Nanobody mutations against an HD domain-containing protein

The target was an HD domain-containing protein from Puia sp., or possibly one domain of it.

Target sequence: MMDIDLKTIEETIAAHVTQTYEAVDVPHYPYHNLDHTLGVVTHCREIAAYYSLSKRDAFVLVAAAWFHDIGHLFGAIEGHEERGVVVMKQYLSHVPVELTTPIATCILATRLPPHPQTLMEQAICDADTYHLGTVQFRQTDPLVRKEIELRKGSAIADWSSRTLAMLKRHEFFTDYCQTLLARGKQENIAWVEAQLRSR

Starting nanobody, numbered sequentially along the chain: QVQLVESGGGLVQAGGSLRLSCAASGSLSSFAWIGWYRQAPGKQRDFLAVIIDEDILLYADSVKGRFTISRDNAKNTAYLQMNSLKVEDTAVYYCAARLKTERGYKYWGQGTQVTVSS

This is the structural model for those sequences.
């Protein structure tokens, strides 16, 4: 009887997702790309370590992070989470449903507006929006704007107003991220407010 | 060094079908993935379909249900079966692949024209 080697499966997932981004030769979106996925994986590992998640739960969280945005490669923004679940299940068809079911639940938890119910769902949501509480937001916010404008085919007036509203509605769900990232998010709110005043 | 040669393009009426072929100069099993793409005049190249690791088939939503990617290892050929063609499917169609041994480099075919008339 062979034990499930979660570390080897995770390495296989990383390779599969990387190949998928490589093979889909569309103009890569400035924000929803492999670099964003790598960041979310990193923050999921950070959060998993803080809460001392079991090896199984940490694997589930990190696997979900790898797949969570892959659906953007195949269609519209709407429904990308469900497309990501389909791709995950294709790649992991040999993996027990006891593992793939919670992976799917975590992927789907990233759908906006988020309503995470479990620590795992909260962790991936916080990893996905981690940048809102860091100085990196000032680099990522313009990339999000650029991507939405490309996908909509038109410029967005009042981007700073929309970003400010989004930041004020946004919530970190885990105690860890609330504590770690609250000040950085307040500083980013102030930065956006300053942009609106200079208009 | 890999060569990919597309064939099977042409003129077809809306609602019709075409099958495109991508003949490879070597074994298809040497590829990490092989896929189909298209470029309409004045537009960026679009992804259509890919086979990854020989058996994972992925499709852009715009063609899912109408197009089918497949391969024949004995003939070293990949196929794109295109059904229910629309005028907006008019484009130059390309295949591309990456060798398992060469990360970061894509081999492209020359392209084949598909024109769908109304």
């Amino acid at each position: 009887m062979m034990d499930i080697d979660l570390k080897t499966i995770e390495e296989t997932i990383a390779a599969h997702v990387t190949q998928t981004y490589e093979a889909v030769d569309v103009p890569h979106y400035p924000y929803h790309n492999l670099d964003h996925t790598l960041g979310v994986v990193t923050h999921c590992r950070e959060i998993a370590a803080y809460y001392s998640l079991s090896k199984r739960d940490a694997f589930v969280l990190v696997a979900a992070a790898w797949f969570h945005d892959i659906g953007h490669l195949f269609g519209a923004i709407e429904g990308h989470e469900e497309r990501g679940v389909v791709v995950m299940k294709q790649y992991l068809s040999h993996v027990p449903v006891e593992l793939t079911t919670p992976i799917a639940t975590c992927i789907l938890a990233t759908r906006l507006p988020p309503h995470p119910q479990t620590l795992m769902e909260q962790a991936i949501c916080d990893a996905d929006t981690y940048h809102l509480g860091t100085v990196q937001f000032r680099q990522t916010d313009p990339l999000v704007r650029k991507e939405i404008e490309l996908r909509k085919g038109s410029a967005i007036a009042d981007w700073s107003s929309r970003t400010l509203a989004m930041l004020k509605r946004h919530e970190f769900f885990t105690d860890y991220c609330q504590t770690l990232l609250a000040r950085g998010k307040q500083e980013n709110i102030a930065w956006v407010e300053a942009q609106l005043r200079s208009r | 060094q890999v060569q990919l040669v597309e064939s099977g393009g042409g003129l077809v009426q809306a609602g019709g079908s075409l099958r495109l072929s991508c003949a490879a100069s070597g074994s298809l099993s040497s590829f990490a993935w092989i896929g189909w793409y298209r470029q309409a005049p004045g537009k960026q190249r679009d992804f259509l379909a890919v086979i990854i690791d020989e058996d994972i088939l992925l499709y852009a939503d715009s063609v899912k249900g109408r197009f089918t990617i497949s391969r024949d290892n004995a003939k070293n050929t990949a196929y794109l079966q295109m059904n229910s063609l629309k005028v907006e499917d008019t484009a130059v169609y390309y295949c591309a692949a990456r060798l398992k041994t060469e990360r970061g480099y894509k081999y492209w075919g020359q392209g084949t024209q598909v024109t769908v008339s109304s």

All structures and binding outcomes here were computer predictions, not measurements.

The first candidate, Asp53Thr + Leu57Ile, was expected to hurt binding badly. In the starting nanobody, the initial working design, these CDR2 residues made two hydrogen bonds: Asp53 to target His16, and the Leu57 backbone to target Gln90. The mutant could not be placed reliably on the target. Threonine lacks aspartate's charge and isoleucine branches close to the backbone, so either might have disturbed a bond.

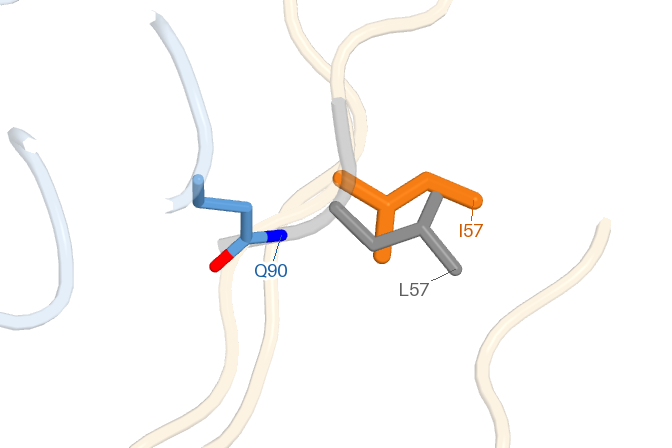
Leu57Ile near target Gln90, with the old side chain gray, the new one orange and target residues blue. Only one of the repeated predictions is pictured each time, with dashes for its possible hydrogen bonds; the text follows the consensus of the predictions, so the two can differ.

Ile56Asn + Leu57Tyr + Leu58Met + Lys106Tyr was also expected to hurt greatly, and gave no dependable binding arrangement. Ile56 had rested against target Tyr91, and Leu58 against target Phe74 and Val87. Polar asparagine may have suited this oily surface poorly, though the candidate also replaced Lys106 in CDR3, which had hydrogen-bonded to the backbone of target Glu22.

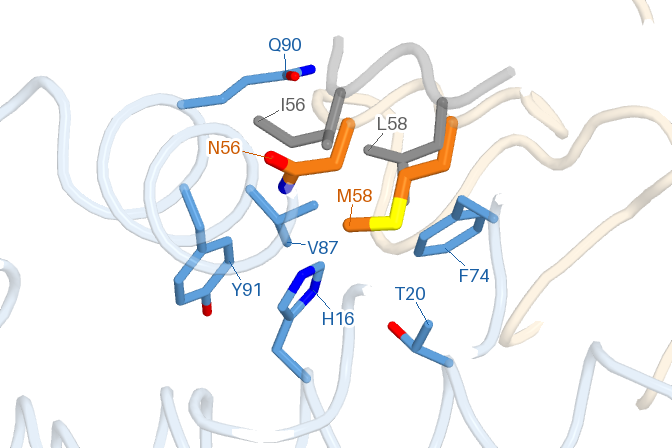
Leu58Met and Ile56Asn, with target residues including Phe74, Val87 and Tyr91.

Trp33Tyr + Ile56Arg + Leu57Phe + Leu58His was expected to hurt severely. Tyr33 in CDR1 still lay against target Glu22 and Ala23 but lacked tryptophan's hydrogen bond to Glu22, and position 57 lost its bond to target Gln90. Arg56 added contacts with target His16 and Gln90, while His58 kept leucine's neighbors. Those contacts apparently could not offset the lost bonds or the added polarity beside hydrophobic residues.

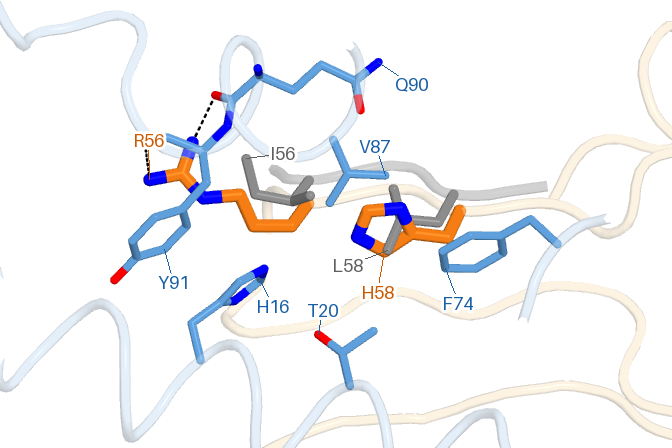
Leu58His and Ile56Arg, with target residues including His16, Phe74, Val87, Gln90 and Tyr91.

A large penalty was expected from Trp33Pro + Arg98Ala + Gly104Thr, whose position on the target was uncertain. All three original residues had engaged target Glu22: Trp33 through a hydrogen bond, Arg98 in CDR3 through a salt bridge, and Gly104, also in CDR3, through its backbone. Their individual shares of the damage could not be separated.

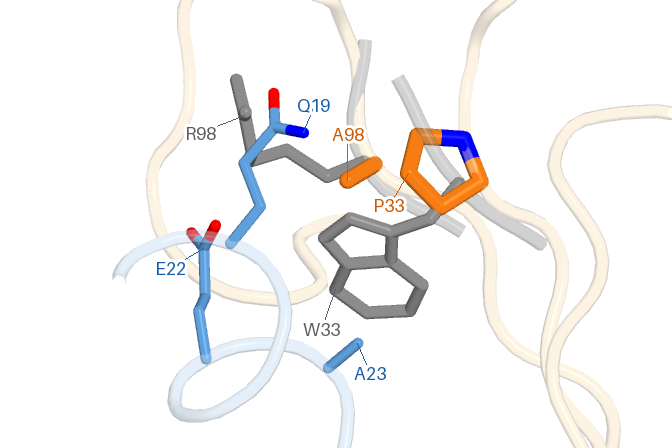
Trp33Pro and Arg98Ala laid onto the working design's pose, beside target Gln19, Glu22 and Ala23.

Trp33Ile + Ile56Met + Gly104Tyr was expected to hurt substantially, again without a trustworthy model of the complex. Isoleucine offers less surface than tryptophan to cover target Ala23. Glycine permits backbone shapes that other residues resist, so tyrosine may also have disturbed the approach of CDR3 to target Glu22.

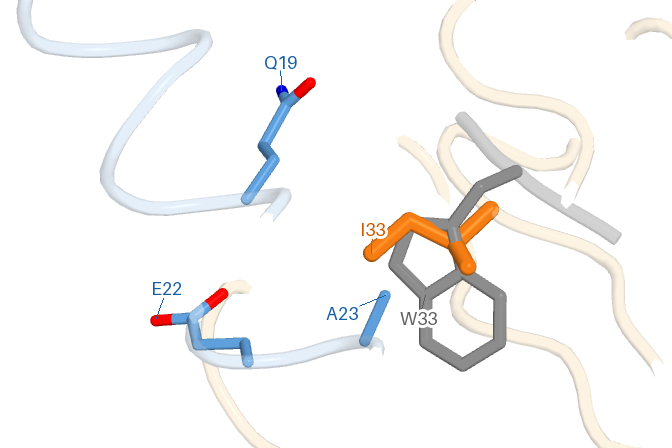
Trp33Ile beside target Gln19, Glu22 and Ala23.

Leu57Asp + Leu58Pro + Lys106His was expected to hurt heavily, and no convincing placement emerged. Proline restricts the backbone and has no amide hydrogen. At position 58 it could have spoiled both the packing on target Phe74 and Val87 and the neighboring backbone bond to target Gln90.

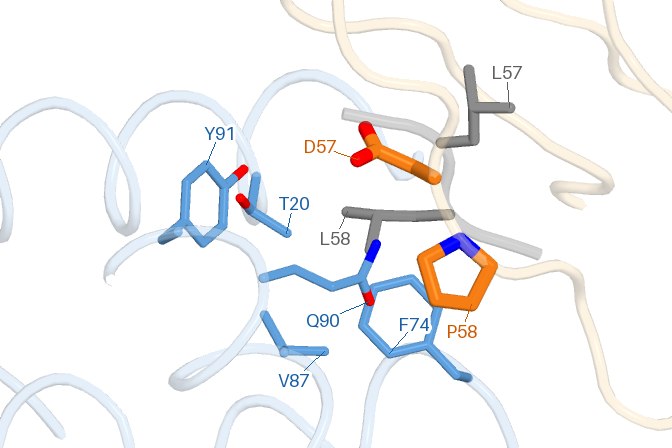
Leu58Pro and Leu57Asp laid onto the working design's pose, with target residues including Phe74, Val87 and Gln90.

Val50Ile + Tyr59Leu, both in CDR2, was expected to hurt considerably. Ile50 pressed on target Ala23, which valine had only grazed, while position 59 remained marginal to target Phe74. Elsewhere, Trp33 lost its bond to target Glu22, and framework Gln44 left target Pro27. The extra bulk might have shifted the nanobody, but the contacts did not establish a cause.

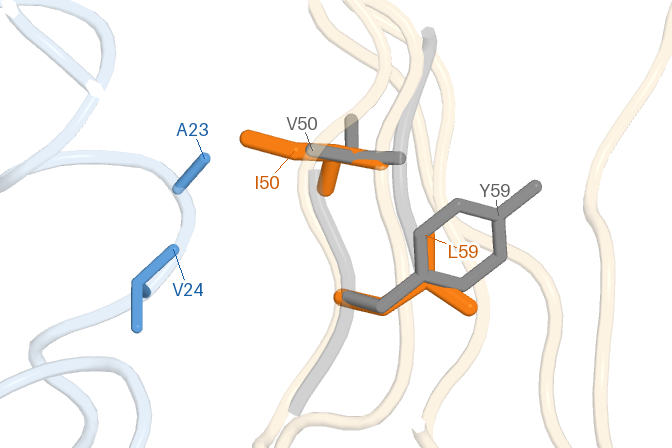
Val50Ile and Tyr59Leu, with target Ala23 and Val24.

With Trp33Val + Lys106Tyr, the expected harm was again large, and the binding arrangement was unresolved. Both original residues had touched target Glu22. The pair removed a broad ring from one side chain and a flexible positive charge from the other, and either loss could have mattered beside this acidic residue.

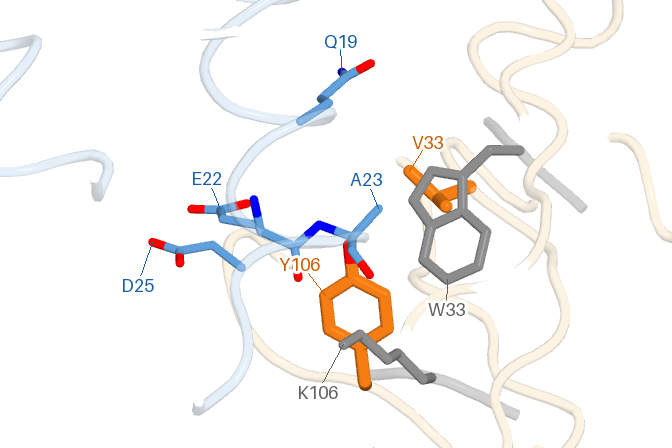
Lys106Tyr and Trp33Val near target Gln19, Glu22, Ala23 and Asp25.

Ile52Val + Asp53Ser + Leu58Thr + Lys106Arg was expected to hurt badly and produced no reliable complex. The three CDR2 mutations all shortened side chains that had reached the target: Ile52 to target Thr20, Asp53 to His16, and Leu58 to Phe74 and Val87. Lost reach was a plausible explanation, since Arg106 preserved lysine's charge.

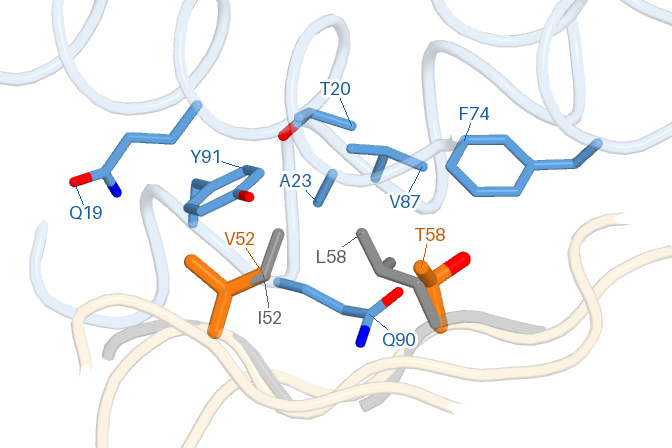
Leu58Thr and Ile52Val laid onto the working design's pose, with target residues including Thr20, Phe74 and Val87.

Leu57Ala + Tyr105Lys + Lys106Arg was expected to help, and became the working design. Ala57 kept the backbone bond to target Gln90, showing that it did not require leucine's side chain. Arg106 kept the bond to the target Glu22 backbone, and position 105 in CDR3 had no lasting contact before or after. Ile52 gained packing on target Gln19 as Arg98 lost its bond there. Added positive charge near an acidic surface may have contributed, but no mutation was isolated.

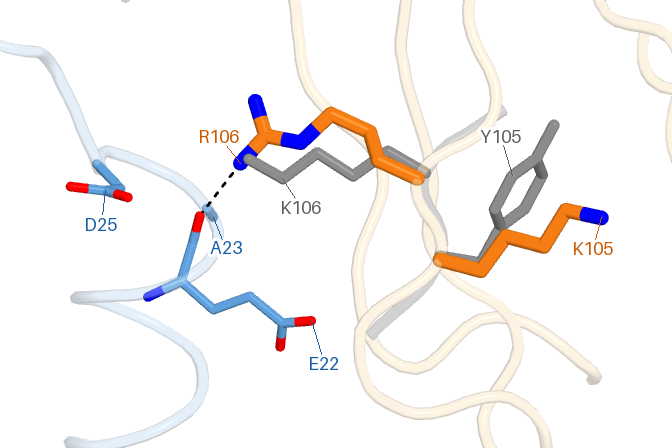
Lys106Arg and Tyr105Lys, with target Glu22, Ala23 and Asp25.

On this new background, Ile52Val + Arg98His + Arg106Trp was expected to hurt greatly, leaving the placement in doubt. It trimmed the side chain lying on target Gln19 and exchanged two arginines that contacted target Glu22 for largely uncharged rings. Both packing and electrostatic attraction may have suffered.

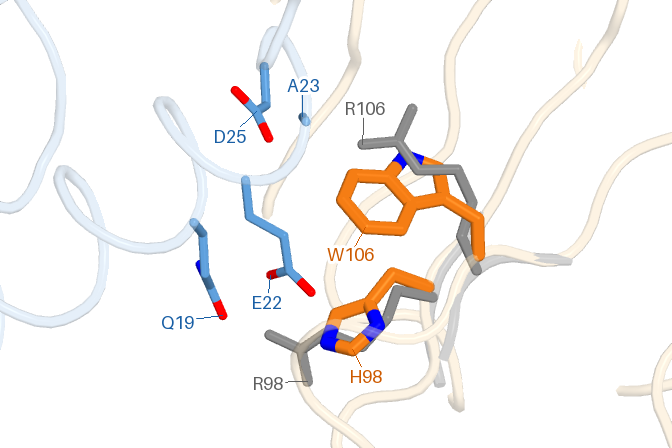
Arg106Trp and Arg98His laid onto the working design's pose, near target Gln19, Glu22, Ala23 and Asp25.

Trp33Leu + Gly104Thr was expected to hurt severely, with no credible binding arrangement. Leucine could not reproduce the flat ring that had covered target Glu22 and Ala23. Gly104 only brushed Glu22 in this working design, so any cost from threonine might have come through loop shape.

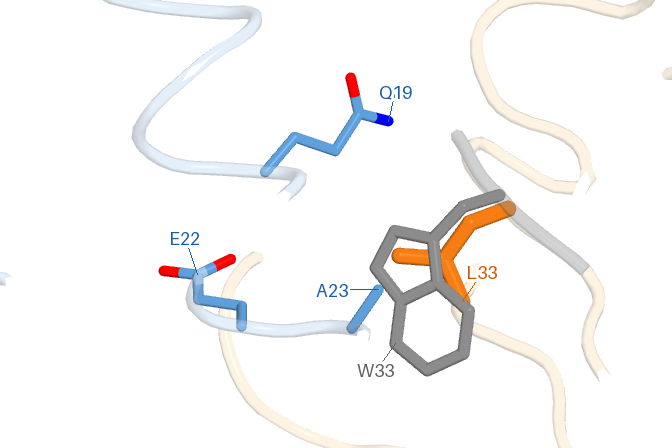
Trp33Leu beside target Gln19, Glu22 and Ala23.

Val50Pro + Ile52Val + Asp53Asn + Leu58Phe was likewise expected to do major harm and could not be positioned with confidence. The original residues had met target Ala23, Gln19, His16 and the Phe74, Val87 and Tyr91 patch, respectively. Proline may have distorted the strand, asparagine removed a charge, and phenylalanine may have been too bulky.

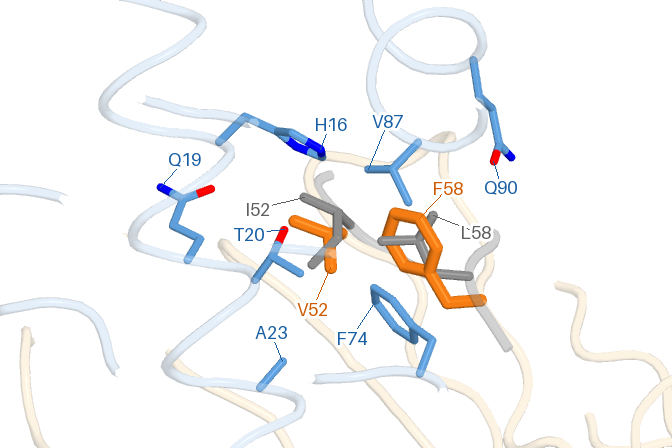
Leu58Phe and Ile52Val, with target residues including Gln19, Thr20, Phe74 and Val87.

Ile56Val + Tyr59Glu was expected to help and was carried forward. Val56 still packed against target Tyr91, and Glu59, like tyrosine, scarcely reached target Phe74. The new contacts lay in the framework, where Tyr37 met target Val26 and Phe47 formed a backbone hydrogen bond with it, although Leu58 lost touch with target Val87. The benefit may have come from a small change in how the nanobody sat.

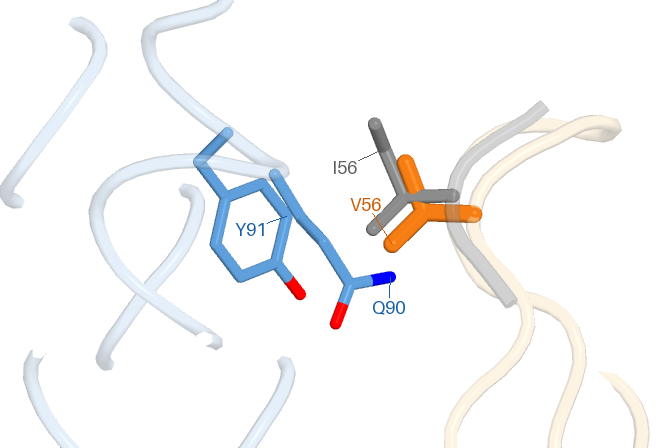
Ile56Val beside target Gln90 and Tyr91.

Val56Ile + Arg98Ile was expected to hurt substantially. Ile56 touched target His16 as well as Tyr91, but Ile98 gave up the salt bridge to target Glu22 and hardly reached it. Trp33's bond to Glu22, a bond from Asp53 to target Gln19 and framework Asp61's salt bridge to target Arg83 also disappeared. Since isoleucine had served at position 56 before, suspicion fell more on Ile98, perhaps through a wider disturbance of the interface.

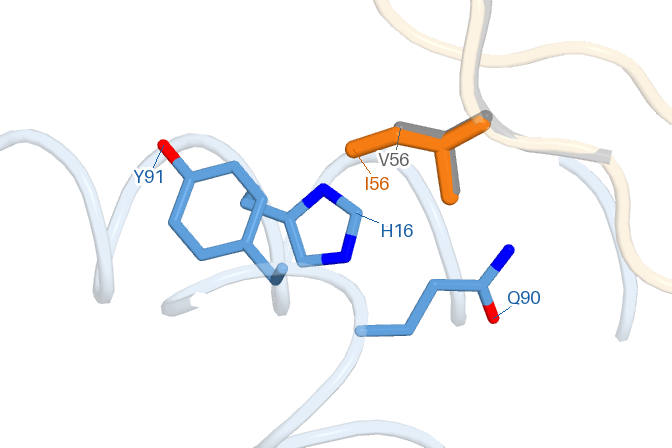
Val56Ile beside target His16, Gln90 and Tyr91.

Asp55Ser + Val56Ile + Glu59Tyr + Arg98Gly was expected to help, and replaced the working design. It restored the original residues at 56 and 59, with their contacts unchanged. Neither Ser55 in CDR2 nor Gly98 touched the target consistently. Ala32 in CDR1 gained packing on target Gln19, while the bonds from Trp33 to Glu22 and Asp53 to Gln19 were lost. The Arg98 salt bridge was thus dispensable here. Glycine may have let the loop settle in a way isoleucine could not, though the contacts did not explain the gain.

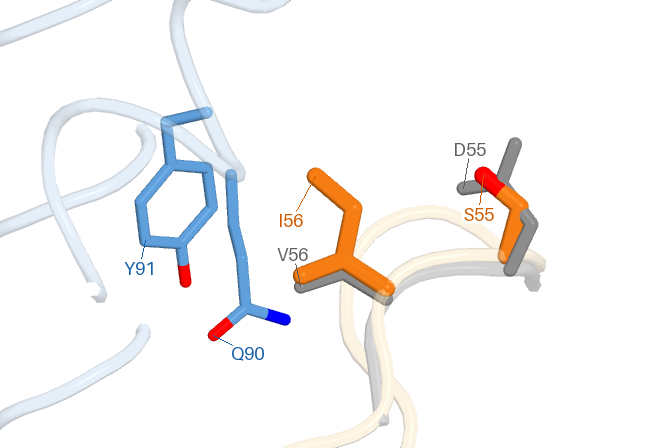
Val56Ile and Asp55Ser near target Gln90 and Tyr91.

Tyr59Leu + Gly104Thr + Arg106Met was expected to hurt badly and yielded no dependable complex. Tyr59 had been peripheral, whereas Gly104 and Arg106 had both hydrogen-bonded to target Glu22. Threonine may have constrained the loop, and methionine lacked arginine's charge and side-chain hydrogen-bond donors.

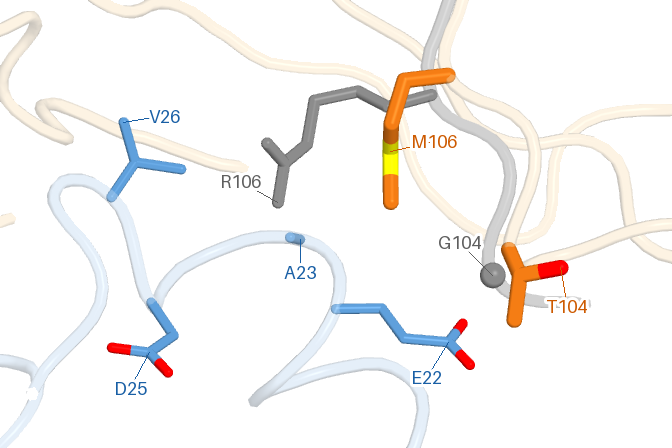
Arg106Met and Gly104Thr laid onto the working design's pose, near target Glu22, Ala23, Asp25 and Val26.

The best design overall carried Asp55Ser + Leu57Ala + Arg98Gly + Tyr105Lys + Lys106Arg. It was predicted to bind far better than the starting nanobody, with a confidently modelled interface.

Final sequence: QVQLVESGGGLVQAGGSLRLSCAASGSLSSFAWIGWYRQAPGKQRDFLAVIIDESIALYADSVKGRFTISRDNAKNTAYLQMNSLKVEDTAVYYCAAGLKTERGKRYWGQGTQVTVSS

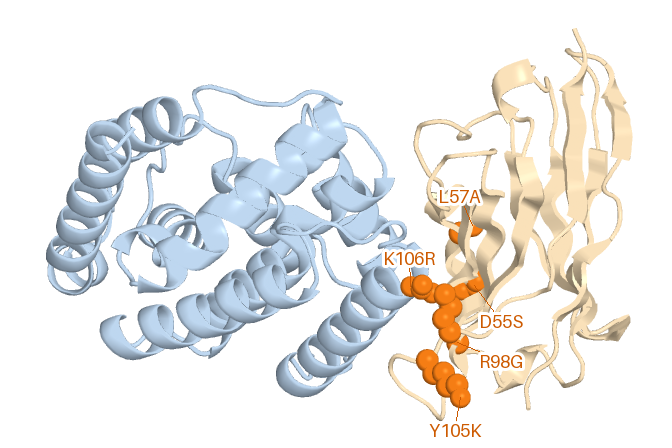
The final complex, with the target pale blue, the nanobody pale orange and side chains that differ from the start as orange spheres.

The predictions favored hydrophobic packing along the target's helices: Trp33 on target Ala23, Ile52 on Gln19, Thr20 and Tyr91, isoleucine or valine at 56 on Tyr91, and Leu58 on Phe74, Val87 and Tyr91. Small alanine sufficed at 57, where the bond to target Gln90 came from the backbone. The framework contributed too, with Tyr37, Gln44, Arg45 and Phe47 covering target Ala23, Val24, Val26 and Pro27.

Among polar contacts, the predictions favored Asp53 beside target His16, Asp61 beside target Arg83, and a positively charged CDR3 around target Glu22. In the best design, Arg103 supplied the salt bridge to Glu22, while Gly104 and Arg106 hydrogen-bonded to it.

The predictions argued against replacing Trp33, Asp53, Leu58 or Gly104, shortening Ile52, enlarging Val50, or putting aromatic or uncharged residues at 106. Because mutations always came in groups, these cautions described recurring patterns or plausible suspects rather than isolated effects.